# Tuning an antibody Fv against a bacterial nucleotide modification associated domain

The target is a bacterial protein annotated as containing a nucleotide modification associated domain, and the binder is an antibody Fv.

Target sequence: MACRYFSYVIPRDYGFAPNPFGGKCTLATCKPNIRKVAKVGDWVFGTSSVAKGASARLVFAMKISEVTNFNDYYRNPDYQFKKPVMNGSLKKMYGDNIYHQISDETDELYWAQDDSHHSLPDGTQNPLNVKRDTETTDRVLISDLFYYFGSNGIKIPEALVGVVCKRGPGHREISQSCAQQLLKMIDNSADVGINGDPIMFTHTFQRYDGK

Starting Fv: VH: EVQLVQSGAEVKKPGASVKVSCKASGYTFTVYDIYWVRQAPGQGLEWIGEITPANGKTNFNEKFKSRATLTVDTSTSTAYLELSSLRSEDTAVYYCARLDEESYWGQGTLVTVSS VL: DIQMTQSPSSLSASVGDRVTITCKASQNIYIELAWFQQKPGKAPKGLIYSADELESGVPSRFSGSGSGTDFTLTISSLQPEDFATYYCQQGEDNTLTFGQGTKVEIK

Predicted complex (target, then binder):
Amino acid sequence: MACRYFSYVIPRDYGFAPNPFGGKCTLATCKPNIRKVAKVGDWVFGTSSVAKGASARLVFAMKISEVTNFNDYYRNPDYQFKKPVMNGSLKKMYGDNIYHQISDETDELYWAQDDSHHSLPDGTQNPLNVKRDTETTDRVLISDLFYYFGSNGIKIPEALVGVVCKRGPGHREISQSCAQQLLKMIDNSADVGINGDPIMFTHTFQRYDGK
Amino acid sequence: EVQLVQSGAEVKKPGASVKVSCKASGYTFTVYDIYWVRQAPGQGLEWIGEITPANGKTNFNEKFKSRATLTVDTSTSTAYLELSSLRSEDTAVYYCARLDEESYWGQGTLVTVSS
Amino acid sequence: DIQMTQSPSSLSASVGDRVTITCKASQNIYIELAWFQQKPGKAPKGLIYSADELESGVPSRFSGSGSGTDFTLTISSLQPEDFATYYCQQGEDNTLTFGQGTKVEIK
Repeated sequence: MACRYFSYVIPRDYGFAPNPFGGKCTLATCKPNIRKVAKVGDWVFGTSSVAKGASARLVFAMKISEVTNFNDYYRNPDYQFKKPVMNGSLKKMYGDNIYHQISDETDELYWAQDDSHHSLPDGTQNPLNVKRDTETTDRVLISDLFYYFGSNGIKIPEALVGVVCKRGPGHREISQSCAQQLLKMIDNSADVGINGDPIMFTHTFQRYDGK
Repeated sequence: EVQLVQSGAEVKKPGASVKVSCKASGYTFTVYDIYWVRQAPGQGLEWIGEITPANGKTNFNEKFKSRATLTVDTSTSTAYLELSSLRSEDTAVYYCARLDEESYWGQGTLVTVSS
Repeated sequence: DIQMTQSPSSLSASVGDRVTITCKASQNIYIELAWFQQKPGKAPKGLIYSADELESGVPSRFSGSGSGTDFTLTISSLQPEDFATYYCQQGEDNTLTFGQGTKVEIK
């Protein structure tokens, strides 16, 4: 099967979804329809909001190298660095490795949530966010080959904007030809890895409360 | 200023076809998708489908897929909805829209299907 | 298909009242929800996108909240021009589904 290429608009870029830190770019929440179907070798592109007439910019591009699930991600020694460190820097506080299943004394499984961007203000589990994050899919996308721009997003050429950027709800699947043009532009303009900070790093740490 | 201006009201008999136009201005036509939504008298909003002007790719509500055709003419910045095999329940106001971080709607086109 | 259910189907309120309209999705749509206002004989007008972001030019008395399956539109102090029908709309699954509408009437 040929590789697939997905594109979507990122309304808020905290460095949480995607989380580009520590040599791996991960997508553990957000866009369940992409996370359900994307395979190793596929590419995901994130584009900026164009509110108030802003130019469309590329926030990140990643080639999927691994697909895992919340439990395996949580327990894998190689991904412990993706767990939040709530007295650390913003990049550590926005760690995305926050879910695993545990059993109670009746053998019923439930999702446990670590203190994170998705927890209540006092650091305890937020049942609404647990439900939102876990009920659709438990798949986690991981990339070894990525370009993360954040606030330093590169301008998408006008000739490509209409076919690359999914303005409005949902996501877009783009052609191999368009994707290769984007990838050539990226390769000519940027290094693999991190090329900028998350757009929201100009703010203090925030917890998501559905607002 | 972004505007979507639609063609005028139509009266059709059952079994006929109708073609509604939607002329866009005030923005680069090929950058944004065009959505088609209808509203039967006294009813809510119902999505028909969408078209990407840059490549002509379409996406339909399954209910309409066999009878609806969406096209664009990028030289005139105009989108078209054609609905065939009309029935009385197709009587509605038909809207074109841009639905993104700022939404814009055409003024609506009343299509009346009566014998 | 994702079903969108609004509550209430209608309400009566006075100028100055706080009005709350809810919208429930049949499955997780994250924040892929918009709110629209429609007055009789007019095209819909966008209010909110991405669950809680105001469209340009929309008065600050309008706000949206929620994610996942449960969403709320709030009008903090109802004005005479706010008597209309309100629709939520989702697009997470690349199909568009509207709620059935909530009519806000003057008491």

The site consists mostly of loops, including the target's stretch from Cys165 to His171, with helices and strands contributing the rest. Numbering runs sequentially along each chain. Binder residues carry a VH or VL label, and unlabelled residues belong to the target.

All structures and binding effects here are computed, and none has been measured. Each design is compared with the template, the best design so far, beginning with the starting Fv.

## VL Gly91 to Ala

VL Gly91, in CDR-L3, makes a backbone-to-backbone hydrogen bond with Gly170. In the Ala variant, the binder's predicted hold on the target is far weaker. No reliable pose emerges, but such a close approach of backbones may leave no room for a methyl group.

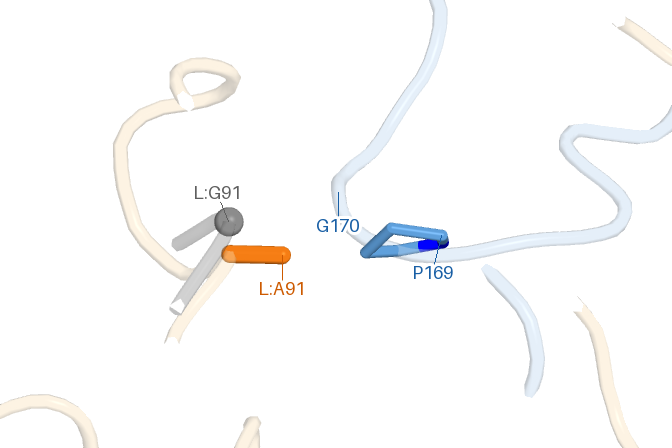
VL Gly91 to Ala near Pro169 and Gly170, with the old side chain gray, the new one orange and target residues blue. The close-ups each come from a single predicted structure, whose polar contacts are dashed; a bond that most other predictions lack is treated as absent in the text.

## VL Tyr30 to Phe

VL Tyr30, in CDR-L1, rests against Cys30. In the presence of Phe, modelled binding appears greatly diminished, and the Fv cannot be placed with confidence. Only a hydroxyl is removed, which suggests that polarity matters here, although the template's contacts do not explain so large a loss.

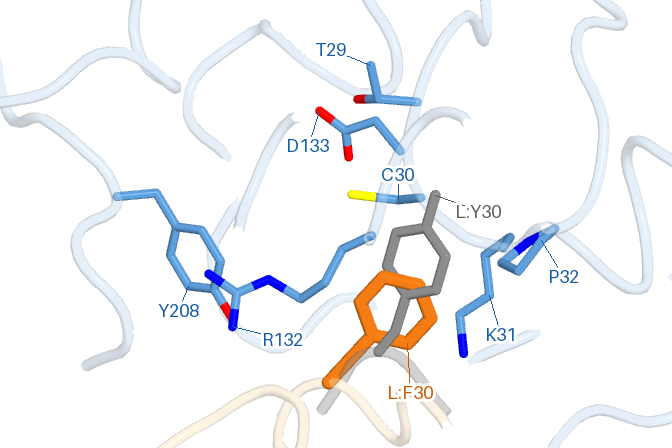
VL Tyr30 to Phe beside Cys30, Lys31, Pro32 and Arg132.

## VL Glu32 to Arg and VL Asp93 to Asn

VL Glu32, in CDR-L1, forms a salt bridge with Lys31 and a hydrogen bond to the Gly170 backbone. VL Asp93, in CDR-L3, only grazes Asn33. With these mutations together, the binder is predicted to end up binding far worse, and its pose is uncertain. Repulsion between the new arginine and Lys31 is a plausible cause, but neither mutation is tested alone.

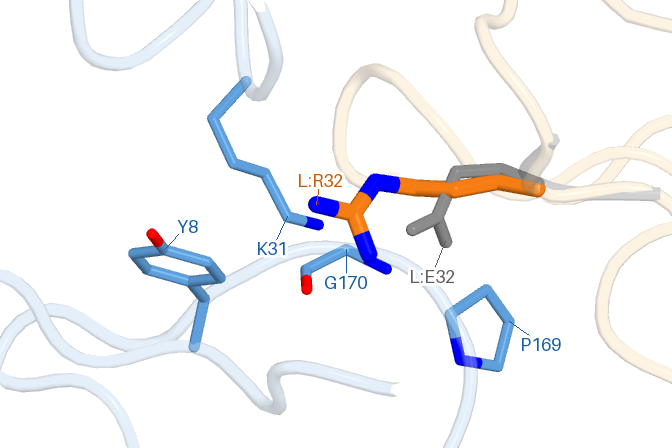
VL Glu32 to Arg near Lys31, Pro169 and Gly170, with the variant laid onto the template's pose.

## VH Val31 to Tyr and VH Lys57 to Asp

VH Val31, in CDR-H1, leans on Val161, while VH Lys57, in CDR-H2, hardly reaches Glu173. Following these mutations, predicted affinity increases, and this design becomes the template.

VH Tyr31 keeps the Val161 contact, lies against Arg167 and hydrogen-bonds to Glu158. VH Asp57 finds no lasting partner, while VH Glu101 gains contacts with Ser49 and the Val50 backbone. The larger ring may cover more surface, and the added negative charge may suit the nearby basic residues, but the credit cannot be divided.

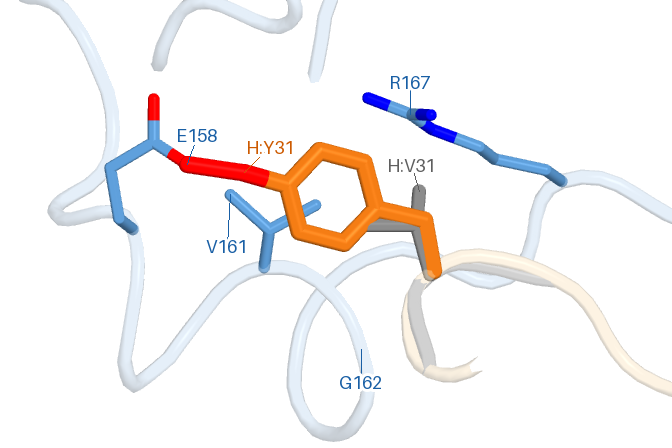
VH Val31 to Tyr among Glu158, Val161, Gly162 and Arg167.

## VL Glu53 to His

VL Glu53, in CDR-L2, forms a salt bridge with Arg12. The mutation to His makes predicted binding weaker. Histidine still hydrogen-bonds to Arg12, but it is mostly neutral, so the lost charge attraction is the likely cost.

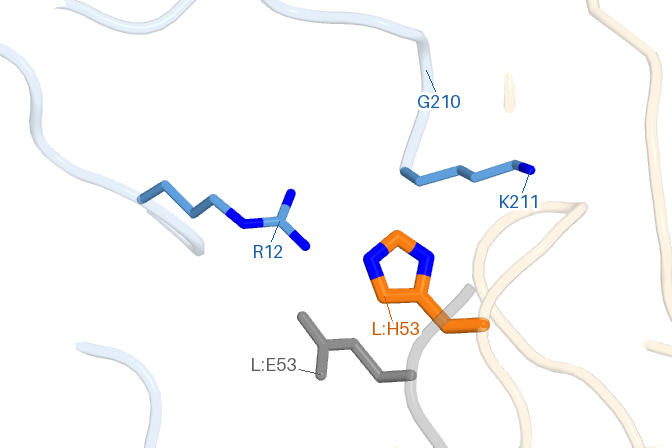
VL Glu53 to His near Arg12, Gly210 and Lys211.

## VH Asp33 to Glu

VH Asp33, in CDR-H1, forms salt bridges with Lys166 and Arg172. In the Glu variant, computed recognition of the target is better, and the mutation joins the template.

VH Glu33 retains those salt bridges, packs against Lys166 and Arg167, and hydrogen-bonds to the backbone of Arg167 and Gly168. The extra methylene apparently brings the same charge within reach of the loop's main chain. This seems to outweigh the loss of hydrogen bonds from VH Tyr31 to Glu158 and from VH Tyr32 to Arg167.

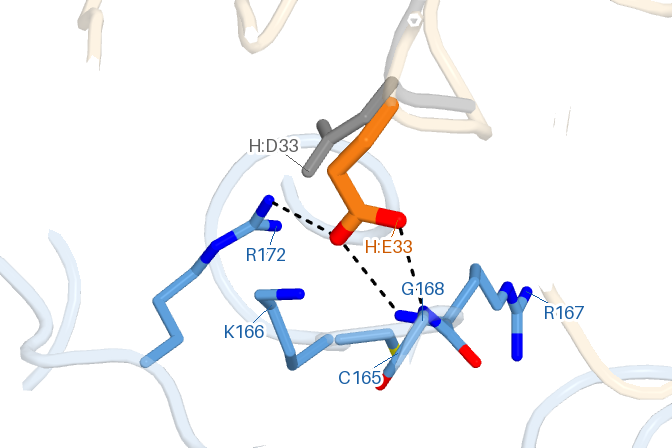
VH Asp33 to Glu beside Lys166, Arg167, Gly168 and Arg172.

## VL Ile31 to Asp

VL Ile31, in CDR-L1, brushes Pro11, Arg12 and Tyr208. In the Asp variant, the binder's modelled hold is essentially unchanged, so the template keeps Ile.

The aspartate stays at the fringe of Arg12 and Tyr208, forming no salt bridge. Elsewhere, VL Ser67 loses Arg132 while VH Tyr31 regains Glu158. An added acid seems to offer little unless it properly reaches a partner.

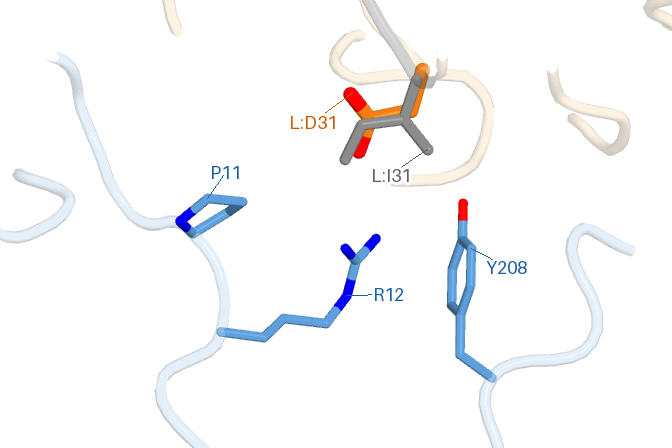
VL Ile31 to Asp near Pro11, Arg12 and Tyr208.

## VH Tyr35 to Val

VH Tyr35, in CDR-H1, hydrogen-bonds to Lys166. In the presence of Val, predicted binding appears sharply diminished.

The short, nonpolar side chain has no stable contact with the target. VH Glu33 also loses its Lys166 salt bridge and its grip on Arg167, although VH Tyr31 and VH Tyr32 recover their hydrogen bonds. VH Tyr35 therefore probably helps organize the network around Lys166.

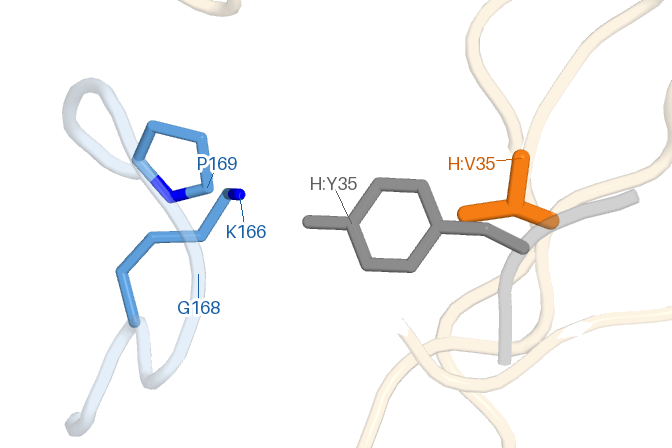
VH Tyr35 to Val near Lys166, Gly168 and Pro169.

## VL Asn94 to Ala

VL Asn94, in CDR-L3, hydrogen-bonds to the His171 backbone. As for the Ala mutation, the binder is expected to end up binding much worse. The model gives no trustworthy pose. Alanine lacks the side-chain amide, so it presumably removes an anchor on this loop.

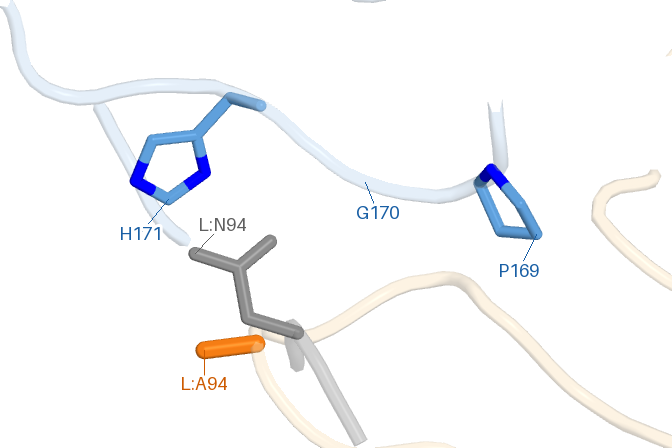
VL Asn94 to Ala beside Pro169, Gly170 and His171.

## VH Asp100 to Tyr

VH Asp100, in CDR-H3, sits against Arg167. Following mutation to Tyr, computed affinity decreases relative to the template.

The ring spreads across Arg167, Gly168 and Pro169, but VH Glu33 loses its Lys166 contacts and its hydrogen bond to the Arg167 backbone. The extra packing seems to come at the expense of more valuable polar interactions, and it also costs a negative charge beside an arginine.

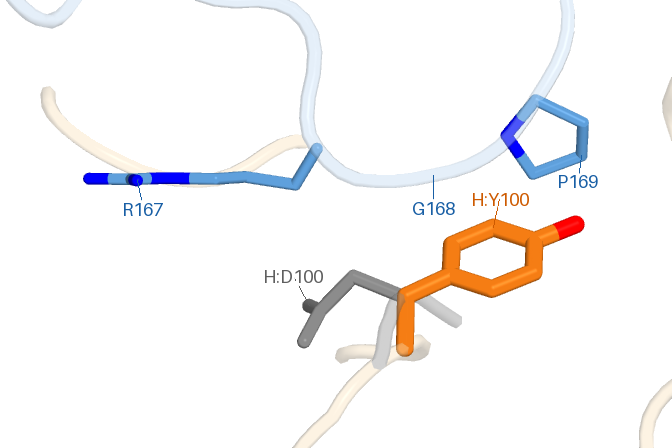
VH Asp100 to Tyr against Arg167, Gly168 and Pro169.

## VH Glu33 to Trp

VH Glu33 pairs with Lys166 and Arg172 and bonds to the backbone of Arg167 and Gly168. The mutation to Trp makes predicted binding far weaker, with no dependable pose. A bulky, neutral indole is probably a poor fit for a position where both Asp and Glu form salt bridges.

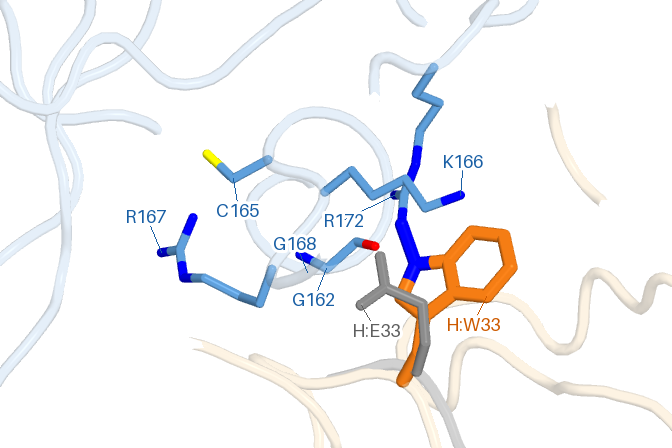
VH Glu33 to Trp among Lys166, Arg167, Gly168 and Arg172.

## VH Glu50 to Lys

VH Glu50, in CDR-H2, forms a salt bridge with Lys166. In the Lys variant, modelled recognition is much poorer, and the binder's placement is unresolved. The charge reversal likely turns attraction to Lys166 into repulsion.

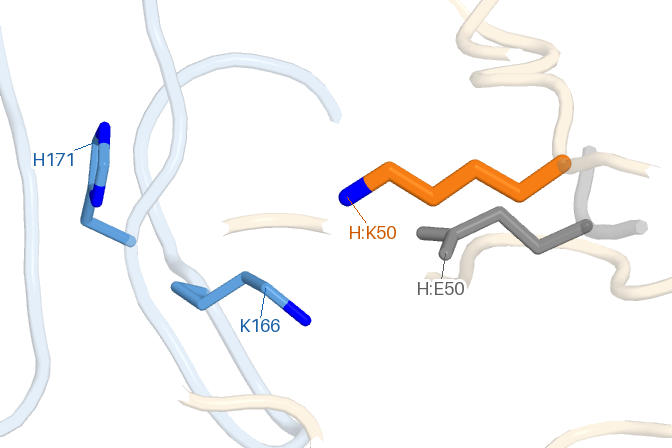
VH Glu50 to Lys near Lys166 and His171.

## VL Tyr30 to Asp

In the current template, VL Tyr30 lies against Cys30 and Arg132. In the Asp variant, the binder's predicted hold is far stronger, and this design becomes the template.

VL Asp30 forms a salt bridge with Arg132, hydrogen-bonds to the Lys31 backbone and packs against Pro32. Nearby, VL Ile31 settles against Arg132, and VL Asp52 and VL Gly66 engage Tyr208, though VL Ser67 and VL Glu92 give up hydrogen bonds. Taken with the Phe result, this suggests that the position needs a polar group more than a ring, ideally a carboxylate.

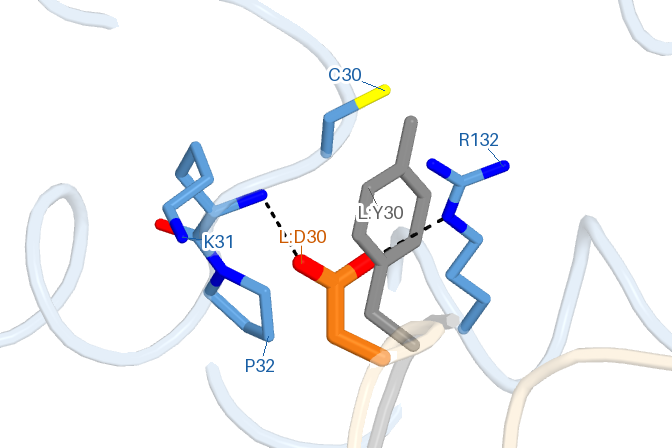
VL Tyr30 to Asp beside Cys30, Lys31, Pro32 and Arg132.

## VH Tyr32 to Glu

VH Tyr32, in CDR-H1, packs against Arg167. In the presence of Glu, predicted binding appears diminished, so the template keeps Tyr.

The glutamate still touches Arg167 and adds a salt bridge, but VH Glu33 loses its packing there, and VL contacts with Glu135 and Pro169 lapse. The flat ring may support the arginine better than another acid does.

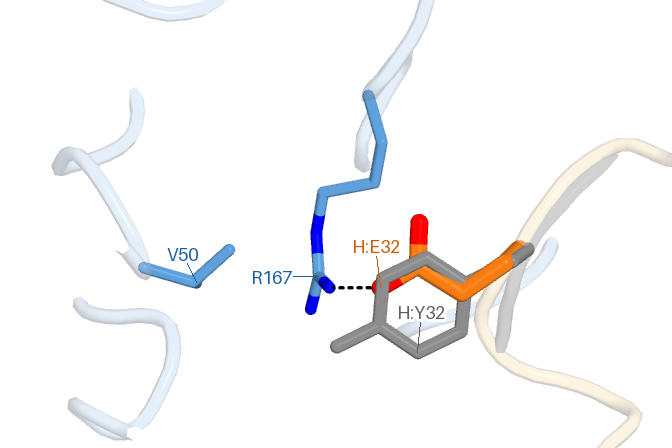
VH Tyr32 to Glu near Val50 and Arg167.

## The final design

The best design carries VH Val31 to Tyr, VH Asp33 to Glu, VH Lys57 to Asp and VL Tyr30 to Asp. It is predicted to bind far better than the starting Fv, with a confidently modelled interface.

Final Fv: VH: EVQLVQSGAEVKKPGASVKVSCKASGYTFTYYEIYWVRQAPGQGLEWIGEITPANGDTNFNEKFKSRATLTVDTSTSTAYLELSSLRSEDTAVYYCARLDEESYWGQGTLVTVSS VL: DIQMTQSPSSLSASVGDRVTITCKASQNIDIELAWFQQKPGKAPKGLIYSADELESGVPSRFSGSGSGTDFTLTISSLQPEDFATYYCQQGEDNTLTFGQGTKVEIK

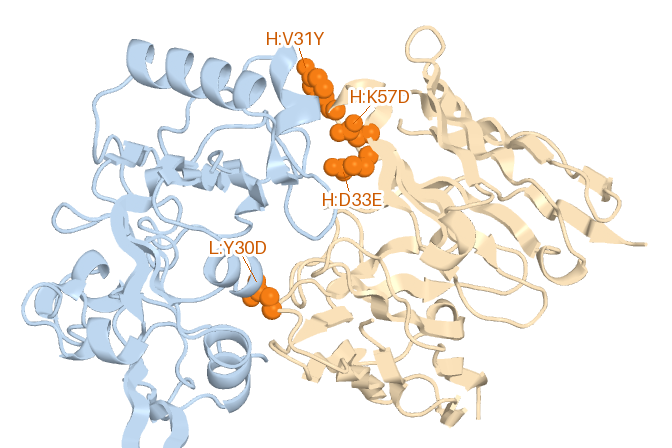
The whole final complex, with the target pale blue, the binder pale orange and the side chains that differ from the start shown as orange spheres.

## What this target wants

The predictions favor acids placed to reach the target's basic residues: VH Glu33 at Arg172 and the neighbouring loop backbone, VH Glu50 at Lys166, VL Asp30 at Arg132 and VL Glu53 at Arg12. VL Glu32 at Lys31 probably belongs with them.

Along the loop from Lys166 to His171, they favor VH Tyr35 and VL Asn94 for hydrogen bonds, VL Gly91 for close backbone contact, and VH Tyr32 and VH Asp100 against Arg167. VH Tyr31 and VH Asp57 are supported only as a pair.

The predictions argue against reversing or removing paired charges, adding bulk at VH 33, VH 100 or VL 91, and stripping polar groups from VH 35, VL 30 or VL 94. Acids are not favored everywhere: one brings no gain at VL 31, and at VH 32 even a new salt bridge does not make up for the lost tyrosine.